The target is a DUF4136 domain-containing protein from Pseudomonadota.

Target sequence: MASICATVSACSTSLVVNADFPVPLVDPLPVRVGFLFDETFSTYAHEEKIPQQASYSIQIGEANVSLLSQLFTSMFVAAEPVVTLPLESAEQGRLDAVIKPELERFEFDVPIQRTDQFVEVWMQYQLRLYETDGQLIAEWPVTGYGKAEHGNRGAALNRAAVVAMREVGAEISTEFSAQPAVEYWLEEKQNESALSSDAGRNN

Starting binder sequence: MTEKERHERIVFKTLRKLNRELPDSDDDDAGGPRPGESPEDYAARVARGAEGLSPEARSAFRFVNTLLERIRRL

Predicted structure:
């Protein structure tokens, strides 16, 4: 009997989530918003070892930045990246608020059993809207779910993640103004704009 | 497997991971849901064991509660 058993190679799956996200066809809200992607968000990677299957490294941050940069640019009459909160004085005059997403949780499942035909992804984001001085206006969770037919493991996982992210984008665009605190804030900004529109037009 | 059952599976996975990390988790109930236990009842039982929630535990319960609401719509 050989003393050396069959070596169990550690399987590893390394994926960088990548897709072209569609530009939403929405009427932009009449507010100017900075979007703040901190380092944790923009470099987000999910690491998980599943015993007797594989170690997974799933990089999501770049796809998140791509999705949400494009989404926020379409949702607001003006949107730009910002790097700090509170905003510096010049930015405070140019912007009405800052939105800061967080990817709170990423979960996935790759089938081991042949009877389960789908790779699945669940994602939850926390969205936070701030005044330009850093005071919180609103926060709410947004979820997405995606599944893809089992096949090439990396490609199926990428496809499932992209489906989940597209659902997140759709939910953000439809739920933003439905949040009570956001709805109140939007009404405030529309009233301010109406009162100061003639004064703000010169230059 | 239905979409509801898939969501329930990830809810149970999340709660099981959290329950493993709780102090004094070596009793019979610490391993997982009881036969036939709903995801809502399991979540409540794990929450009772989580004295003074850490930031990670609070995030896990937010995720679970969001998924439970989605399950209710399915």
């Amino acid at each position: 009997m050989a003393s050396i058993c069959a070596t169990v190679s550690a399987c590893s799956t390394s994926l960088v989530v990548n897709a072209d996200f569609p530009v939403p066809l929405v009427d932009p809200l009449p507010v100017r918003v900075g979007f703040l992607f901190d380092e944790t968000f923009s470099t987000y990677a999910h690491e998980e070892k599943i015993p007797q299957q594989a170690s997974y490294s799933i990089q999501i941050g770049e796809a998140n930045v791509s999705l949400l940069s494009q989404l926020f640019t379409s949702m607001f009459v003006a949107a730009e990246p910002v790097v700090t909160l509170p905003l510096e004085s010049a930015e405070q005059g140019r912007l009405d608020a800052v939105i800061k997403p967080e990817l709170e949780r990423f979960e996935f499942d790759v089938p081991i059993q042949r009877t389960d035909q789908f790779v699945e992804v669940w994602m939850q984001y926390q969205l936070r809207l701030y005044e330009t001085d850093g005071q919180l206006i609103a926060e709410w969770p947004v979820t997405g779910y995606g599944k893809a037919e089992h096949g090439n493991r990396g490609a199926a996982l990428n496809r499932a993640a992209v489906v989940a992210m597209r659902e997140v984008g759709a939910e953000i665009s439809t739920e933003f103004s439905a949040q009570p605190a956001v709805e109140y804030w939007l009404e405030e900004k529309q009233n301010e704009s109406a009162l100061s529109s003639d004064a703000g037009r010169n230059n | 497997m239905t979409e509801k059952e898939r969501h329930e599976r990830i809810v149970f996975k999340t709660l099981r991971k959290l329950n493993r990390e709780l102090p004094d988790s070596d009793d019979d109930d610490a391993g997982g849901p009881r036969p036939g236990e709903s995801p809502e009842d399991y979540a409540a039982r794990v929450a009772r064991g989580a004295e003074g929630l850490s930031p990670e535990a609070r995030s896990a319960f937010r995720f679970v509660n969001t998924l439970l609401e989605r399950i209710r719509r399915l």

Every structure and every change in binding described here is a computed prediction, not a measurement.

## Trial 1: R70P

The R70P variant is predicted to bind less strongly than the starting design, which remains the incumbent. In binder helix 3, R70 hydrogen-bonds to target T143 and forms a salt bridge with target E167. Proline makes no lasting contact, and binder E3 and H7 also lose their packing against target Y145. Proline lacks the backbone NH that helices rely on, so it may distort helix 3.

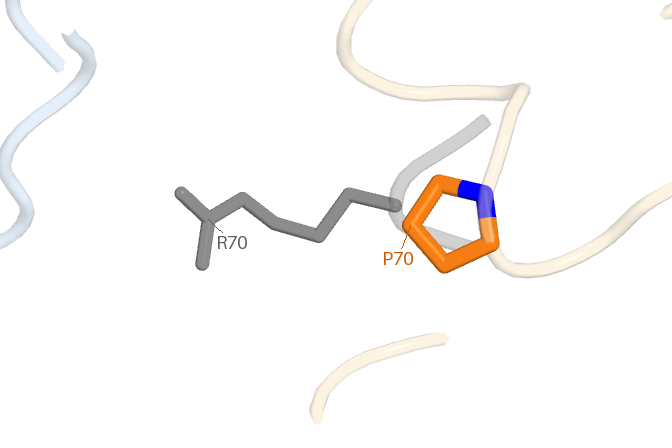
R70P, with the old binder laid onto the new pose: old side chain gray, new orange, and no target residue (blue in other close-ups) near enough to draw. Each close-up shows one of several predicted models, with close polar atoms joined by dashes; only those that persist from model to model count as bonds in the text.

## Trial 2: R70N

After R70N, predicted binding remains comparable, and the incumbent stays. Asparagine gives up the salt bridge and only grazes target T143. Arginine's contacts therefore seem dispensable, which suggests that proline's cost comes from the backbone.

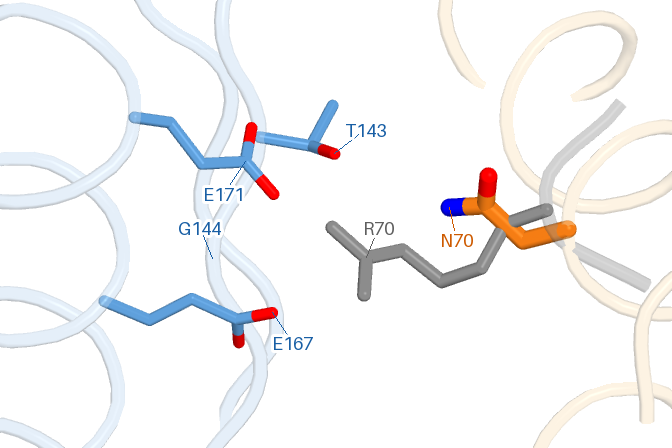
R70N beside target T143, E167 and E171.

## Trial 3: F63L

Assessed against the incumbent, F63L is predicted to bind less strongly. In binder helix 3, F63 lies against target R105, E107, W122 and Q124. Leucine reaches the same residues, but a flat aromatic ring probably fills this site better than a smaller, branched side chain.

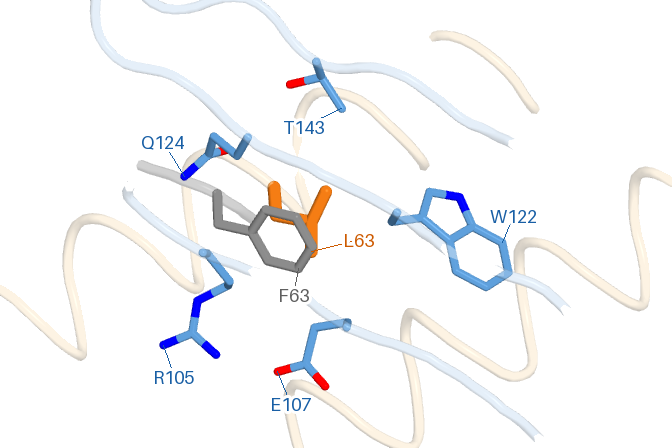
F63L among target R105, E107, W122 and Q124.

## Trial 4: R6N+I10Y

The R6N+I10Y variant is expected to bind far less strongly. In binder helix 1, R6 forms a salt bridge with target E120, while I10 rests on target E107 and W122. The variant cannot be placed reliably, so its contacts are unknown. Lost charge, added bulk or both could be responsible.

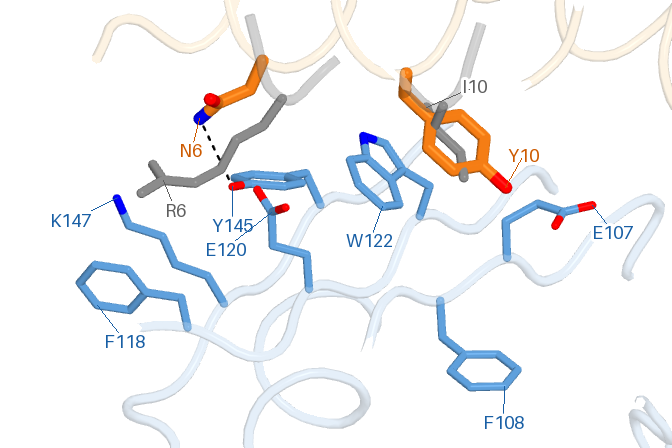
R6N+I10Y with target E107, E120, W122 and Y145.

## Trial 5: H7F+I10L+S59T

After H7F+I10L+S59T, modelled binding deteriorates. In binder helix 1, F7 retains contact with target W122 and Y145, and L10 with target E107 and W122. In helix 3, T59 settles against target E104, which serine only brushes. Elsewhere, binder E3 loses target Y145 and binder L67 loses target W122. The fit may shift subtly, but no single mutation can be blamed.

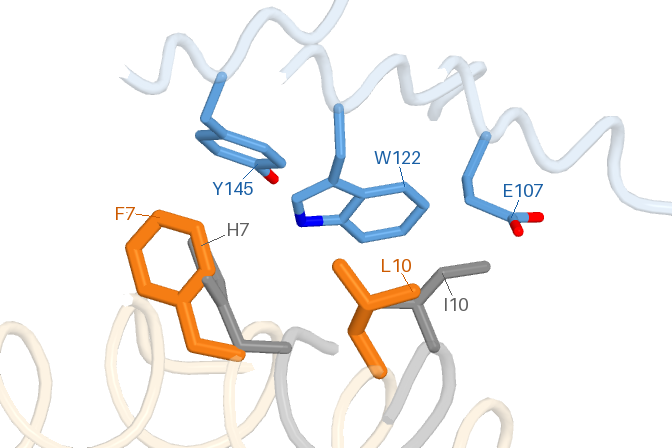
H7F and I10L with target E107, W122 and Y145.

## Trial 6: E56Y

E56Y is expected to bind about as strongly as the incumbent and is not kept. In binder helix 3, E56 forms a salt bridge with target R105. With tyrosine, the binder docks differently, and the new side chain hydrogen-bonds to target Q124 and lies against target P141 and T143. New contacts need not bring a net gain.

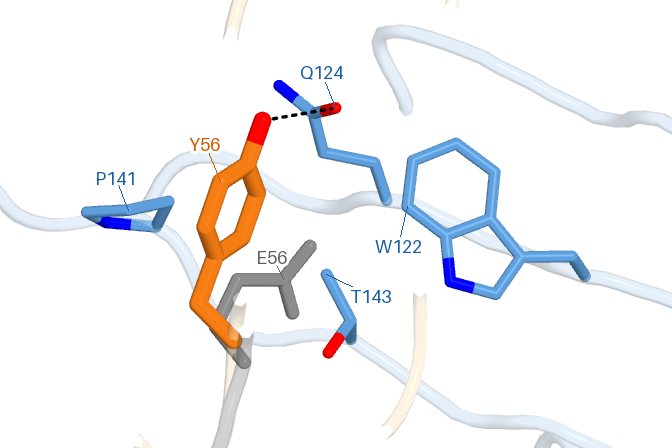
E56Y with target Q124, P141 and T143, the old binder laid onto the new pose.

## Trial 7: K17R+R70E

The K17R+R70E variant is predicted to bind about as strongly, so the incumbent stays. In binder helix 1, R17 preserves lysine's salt bridges to target E48 and E107 but approaches the like charge of target R105. Binder E70 finds no stable partner, again suggesting that this position's contacts matter little.

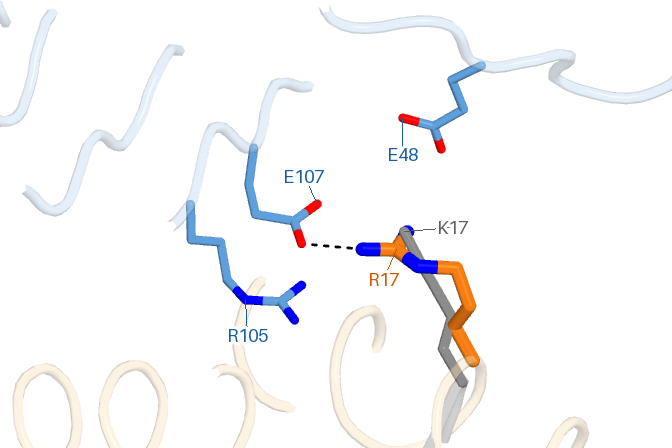
K17R with target E48, R105 and E107.

## Trial 8: R9K

After R9K, predicted binding improves, and the variant becomes the incumbent. In binder helix 1, R9 forms salt bridges with target D109, D116 and E120. Lysine gives up D116, keeps the others and fits against D109, while binder S59 gains a hydrogen bond to target R105. The shorter cation may sit more comfortably in this acidic patch.

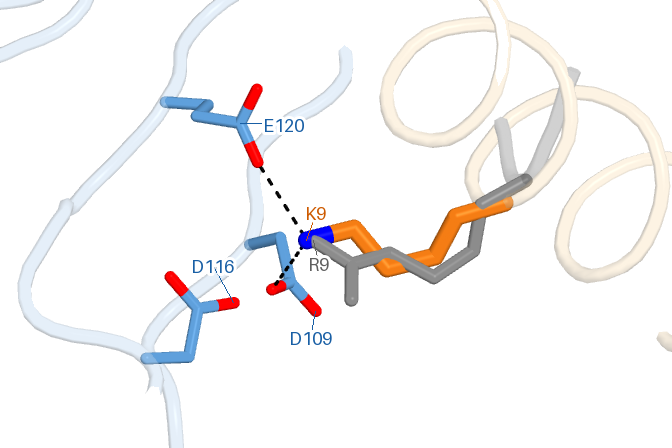
R9K with target D109, D116 and E120.

## Trial 9: K9L+F63H+L67M

Compared with the new incumbent, K9L+F63H+L67M is predicted to bind far less strongly. The binder loses the charge facing target D109 and E120, takes a more polar ring at position 63, and changes a helix 3 leucine that touches target W122. No dependable binding arrangement emerges, and the mutations' effects cannot be separated.

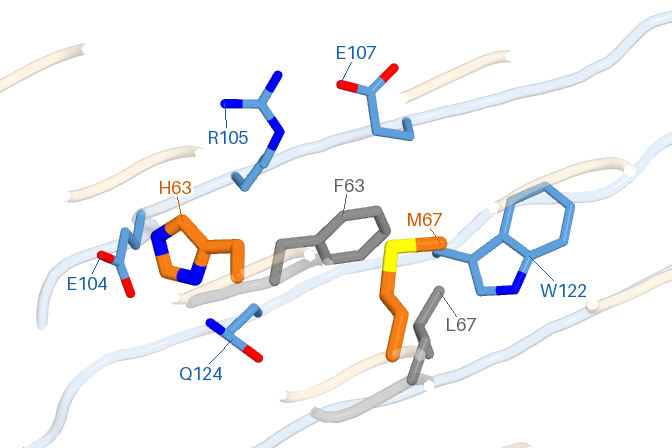
F63H and L67M with target R105, E107, W122 and Q124, the variant laid onto the earlier pose.

## Trial 10: L15F

The L15F variant is expected to bind less strongly. Neither side chain at this binder helix 1 position keeps in touch with the target, so the contacts do not explain the result.

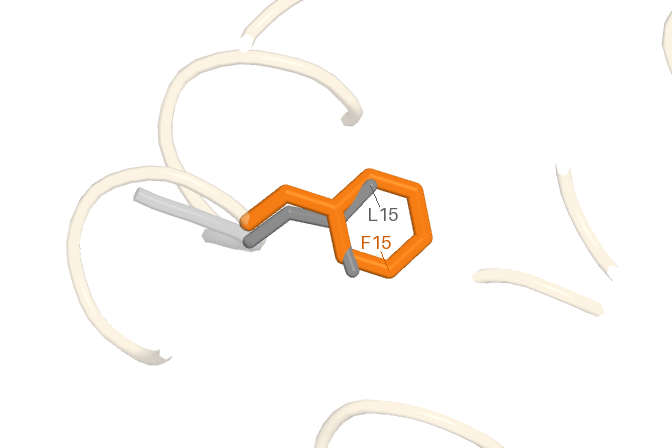
L15F, with no target residue near enough to draw.

## Trial 11: K9Y+K13N

After K9Y+K13N, computed binding deteriorates sharply. In binder helix 1, K9 pairs with target D109 and E120, while K13 pairs with target E48 and hydrogen-bonds to the backbone of target F108. The variant's placement is uncertain. Removing both charges plausibly weakens attraction to this acidic surface.

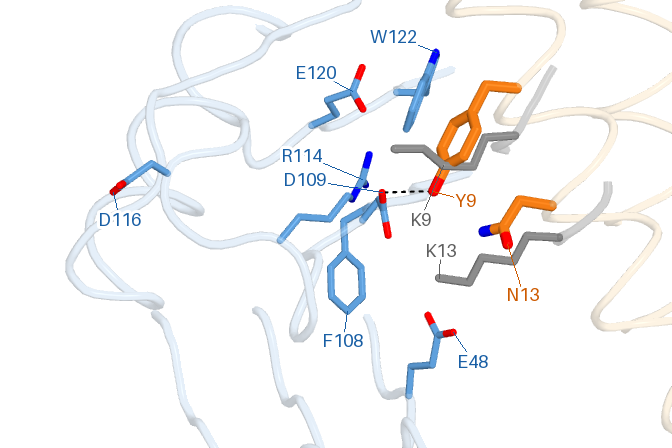
K9Y+K13N with target E48, F108, D109 and E120.

## Trial 12: I10G+P23L+E56N

I10G+P23L+E56N is predicted to bind more strongly than the incumbent, and all three mutations are carried forward. Binder G10 gives up isoleucine's packing and only skims target W122. Binder N56 hydrogen-bonds to target R105, including through backbone, where the incumbent's E56 hardly reaches it. Position 23, in binder helix 1, has no persistent target contact before or after.

Binder R6 also trades its salt bridge to target E120 for a backbone hydrogen bond to target W122 and packing against target Y145. Glycine may let helix 1 settle closer, although no mutation is tested alone.

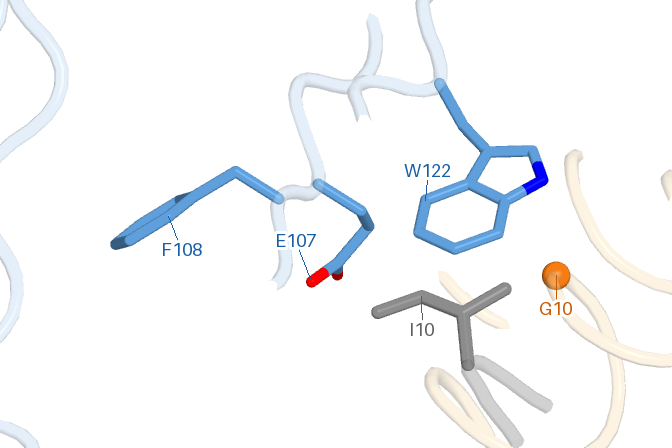
I10G with target E107, F108 and W122.

## Trial 13: G10R+T14L

The G10R+T14L variant is expected to bind far less strongly. Binder R10 forms salt bridges with target E107 and D109 and a hydrogen bond to the backbone of target F108. One helical turn along, binder L14 presses on target E107 and W122, whereas threonine makes little contact. These contacts belong to a different docking arrangement, perhaps because the previous one cannot accommodate the added bulk.

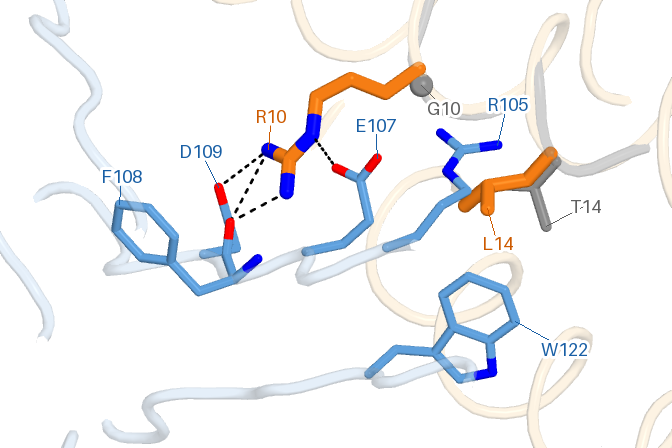
G10R+T14L with target E107, F108, D109 and W122, the old binder laid onto the new pose.

## Trial 14: A60G+F63W

After A60G+F63W, predicted binding deteriorates greatly. In binder helix 3, position 60 only grazes target R105 either way. Binder W63 keeps phenylalanine's partners and adds target M123 and T143, but binder S59 loses its hydrogen bond to target R105, and binder R62 its packing against target E104. The larger ring may displace its neighbours, or glycine may loosen the helix.

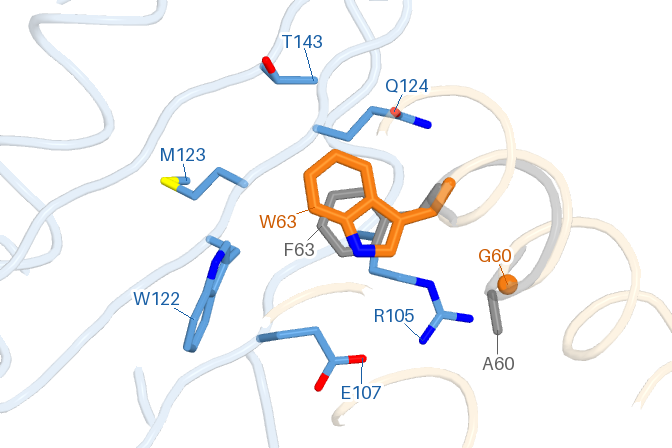
A60G+F63W with target R105, W122, M123, Q124 and T143.

## Trial 15: M1E+K13L

Set against the incumbent, M1E+K13L is expected to bind more strongly, and both mutations are kept. At the binder's N-terminus, M1 brushes target E120 and Y145, while E1 has no lasting contact. Binder L13 exchanges lysine's contacts with target F108 and D109 for packing against target W122, a suitable partner for a nonpolar side chain.

Binder K17 takes over the hydrogen bond to the backbone of target F108, and binder R20 meets target P51. The contacts point to K13L, but M1E may also contribute.

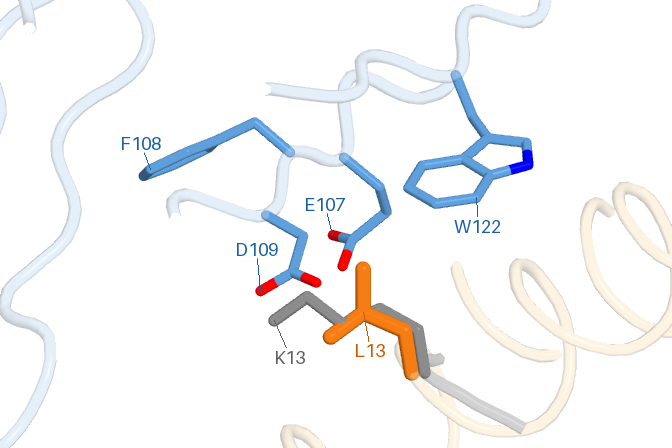
K13L with target E107, F108, D109 and W122.

## The best design and its lessons

The final incumbent, M1E+R9K+I10G+K13L+P23L+E56N, has a confidently modelled interface and is predicted to bind far more strongly than the starting design.

Final binder sequence: ETEKERHEKGVFLTLRKLNRELLDSDDDDAGGPRPGESPEDYAARVARGAEGLSPNARSAFRFVNTLLERIRRL

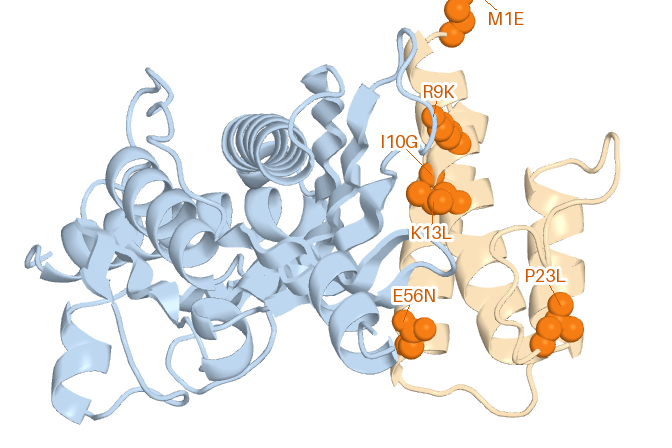
The final complex, with the target pale blue, the binder pale orange and side chains that differ from the start as orange spheres.

The predictions favor nonpolar packing around target W122, bordered by charged and polar contacts. On binder helix 1, they favor lysine at 9 facing target E120, a positive charge at 17 facing target E48 and E107, and R6 against target W122 and Y145. Glycine at 10 and leucine at 13 are also favored, though only tested in combinations. On binder helix 3, they favor phenylalanine at 63, with N56 and S59 hydrogen-bonding to target R105, R62 pairing with target E104, and T66 hydrogen-bonding to target Q124. Binder position 70 tolerates other polar side chains.

In the binder, the predictions disfavor proline at 70, leucine at 63 and phenylalanine at 15. With less certainty, the combined mutations argue against bulk at 10, other rings at 63, and removing the positive charges at 9 and 13 together.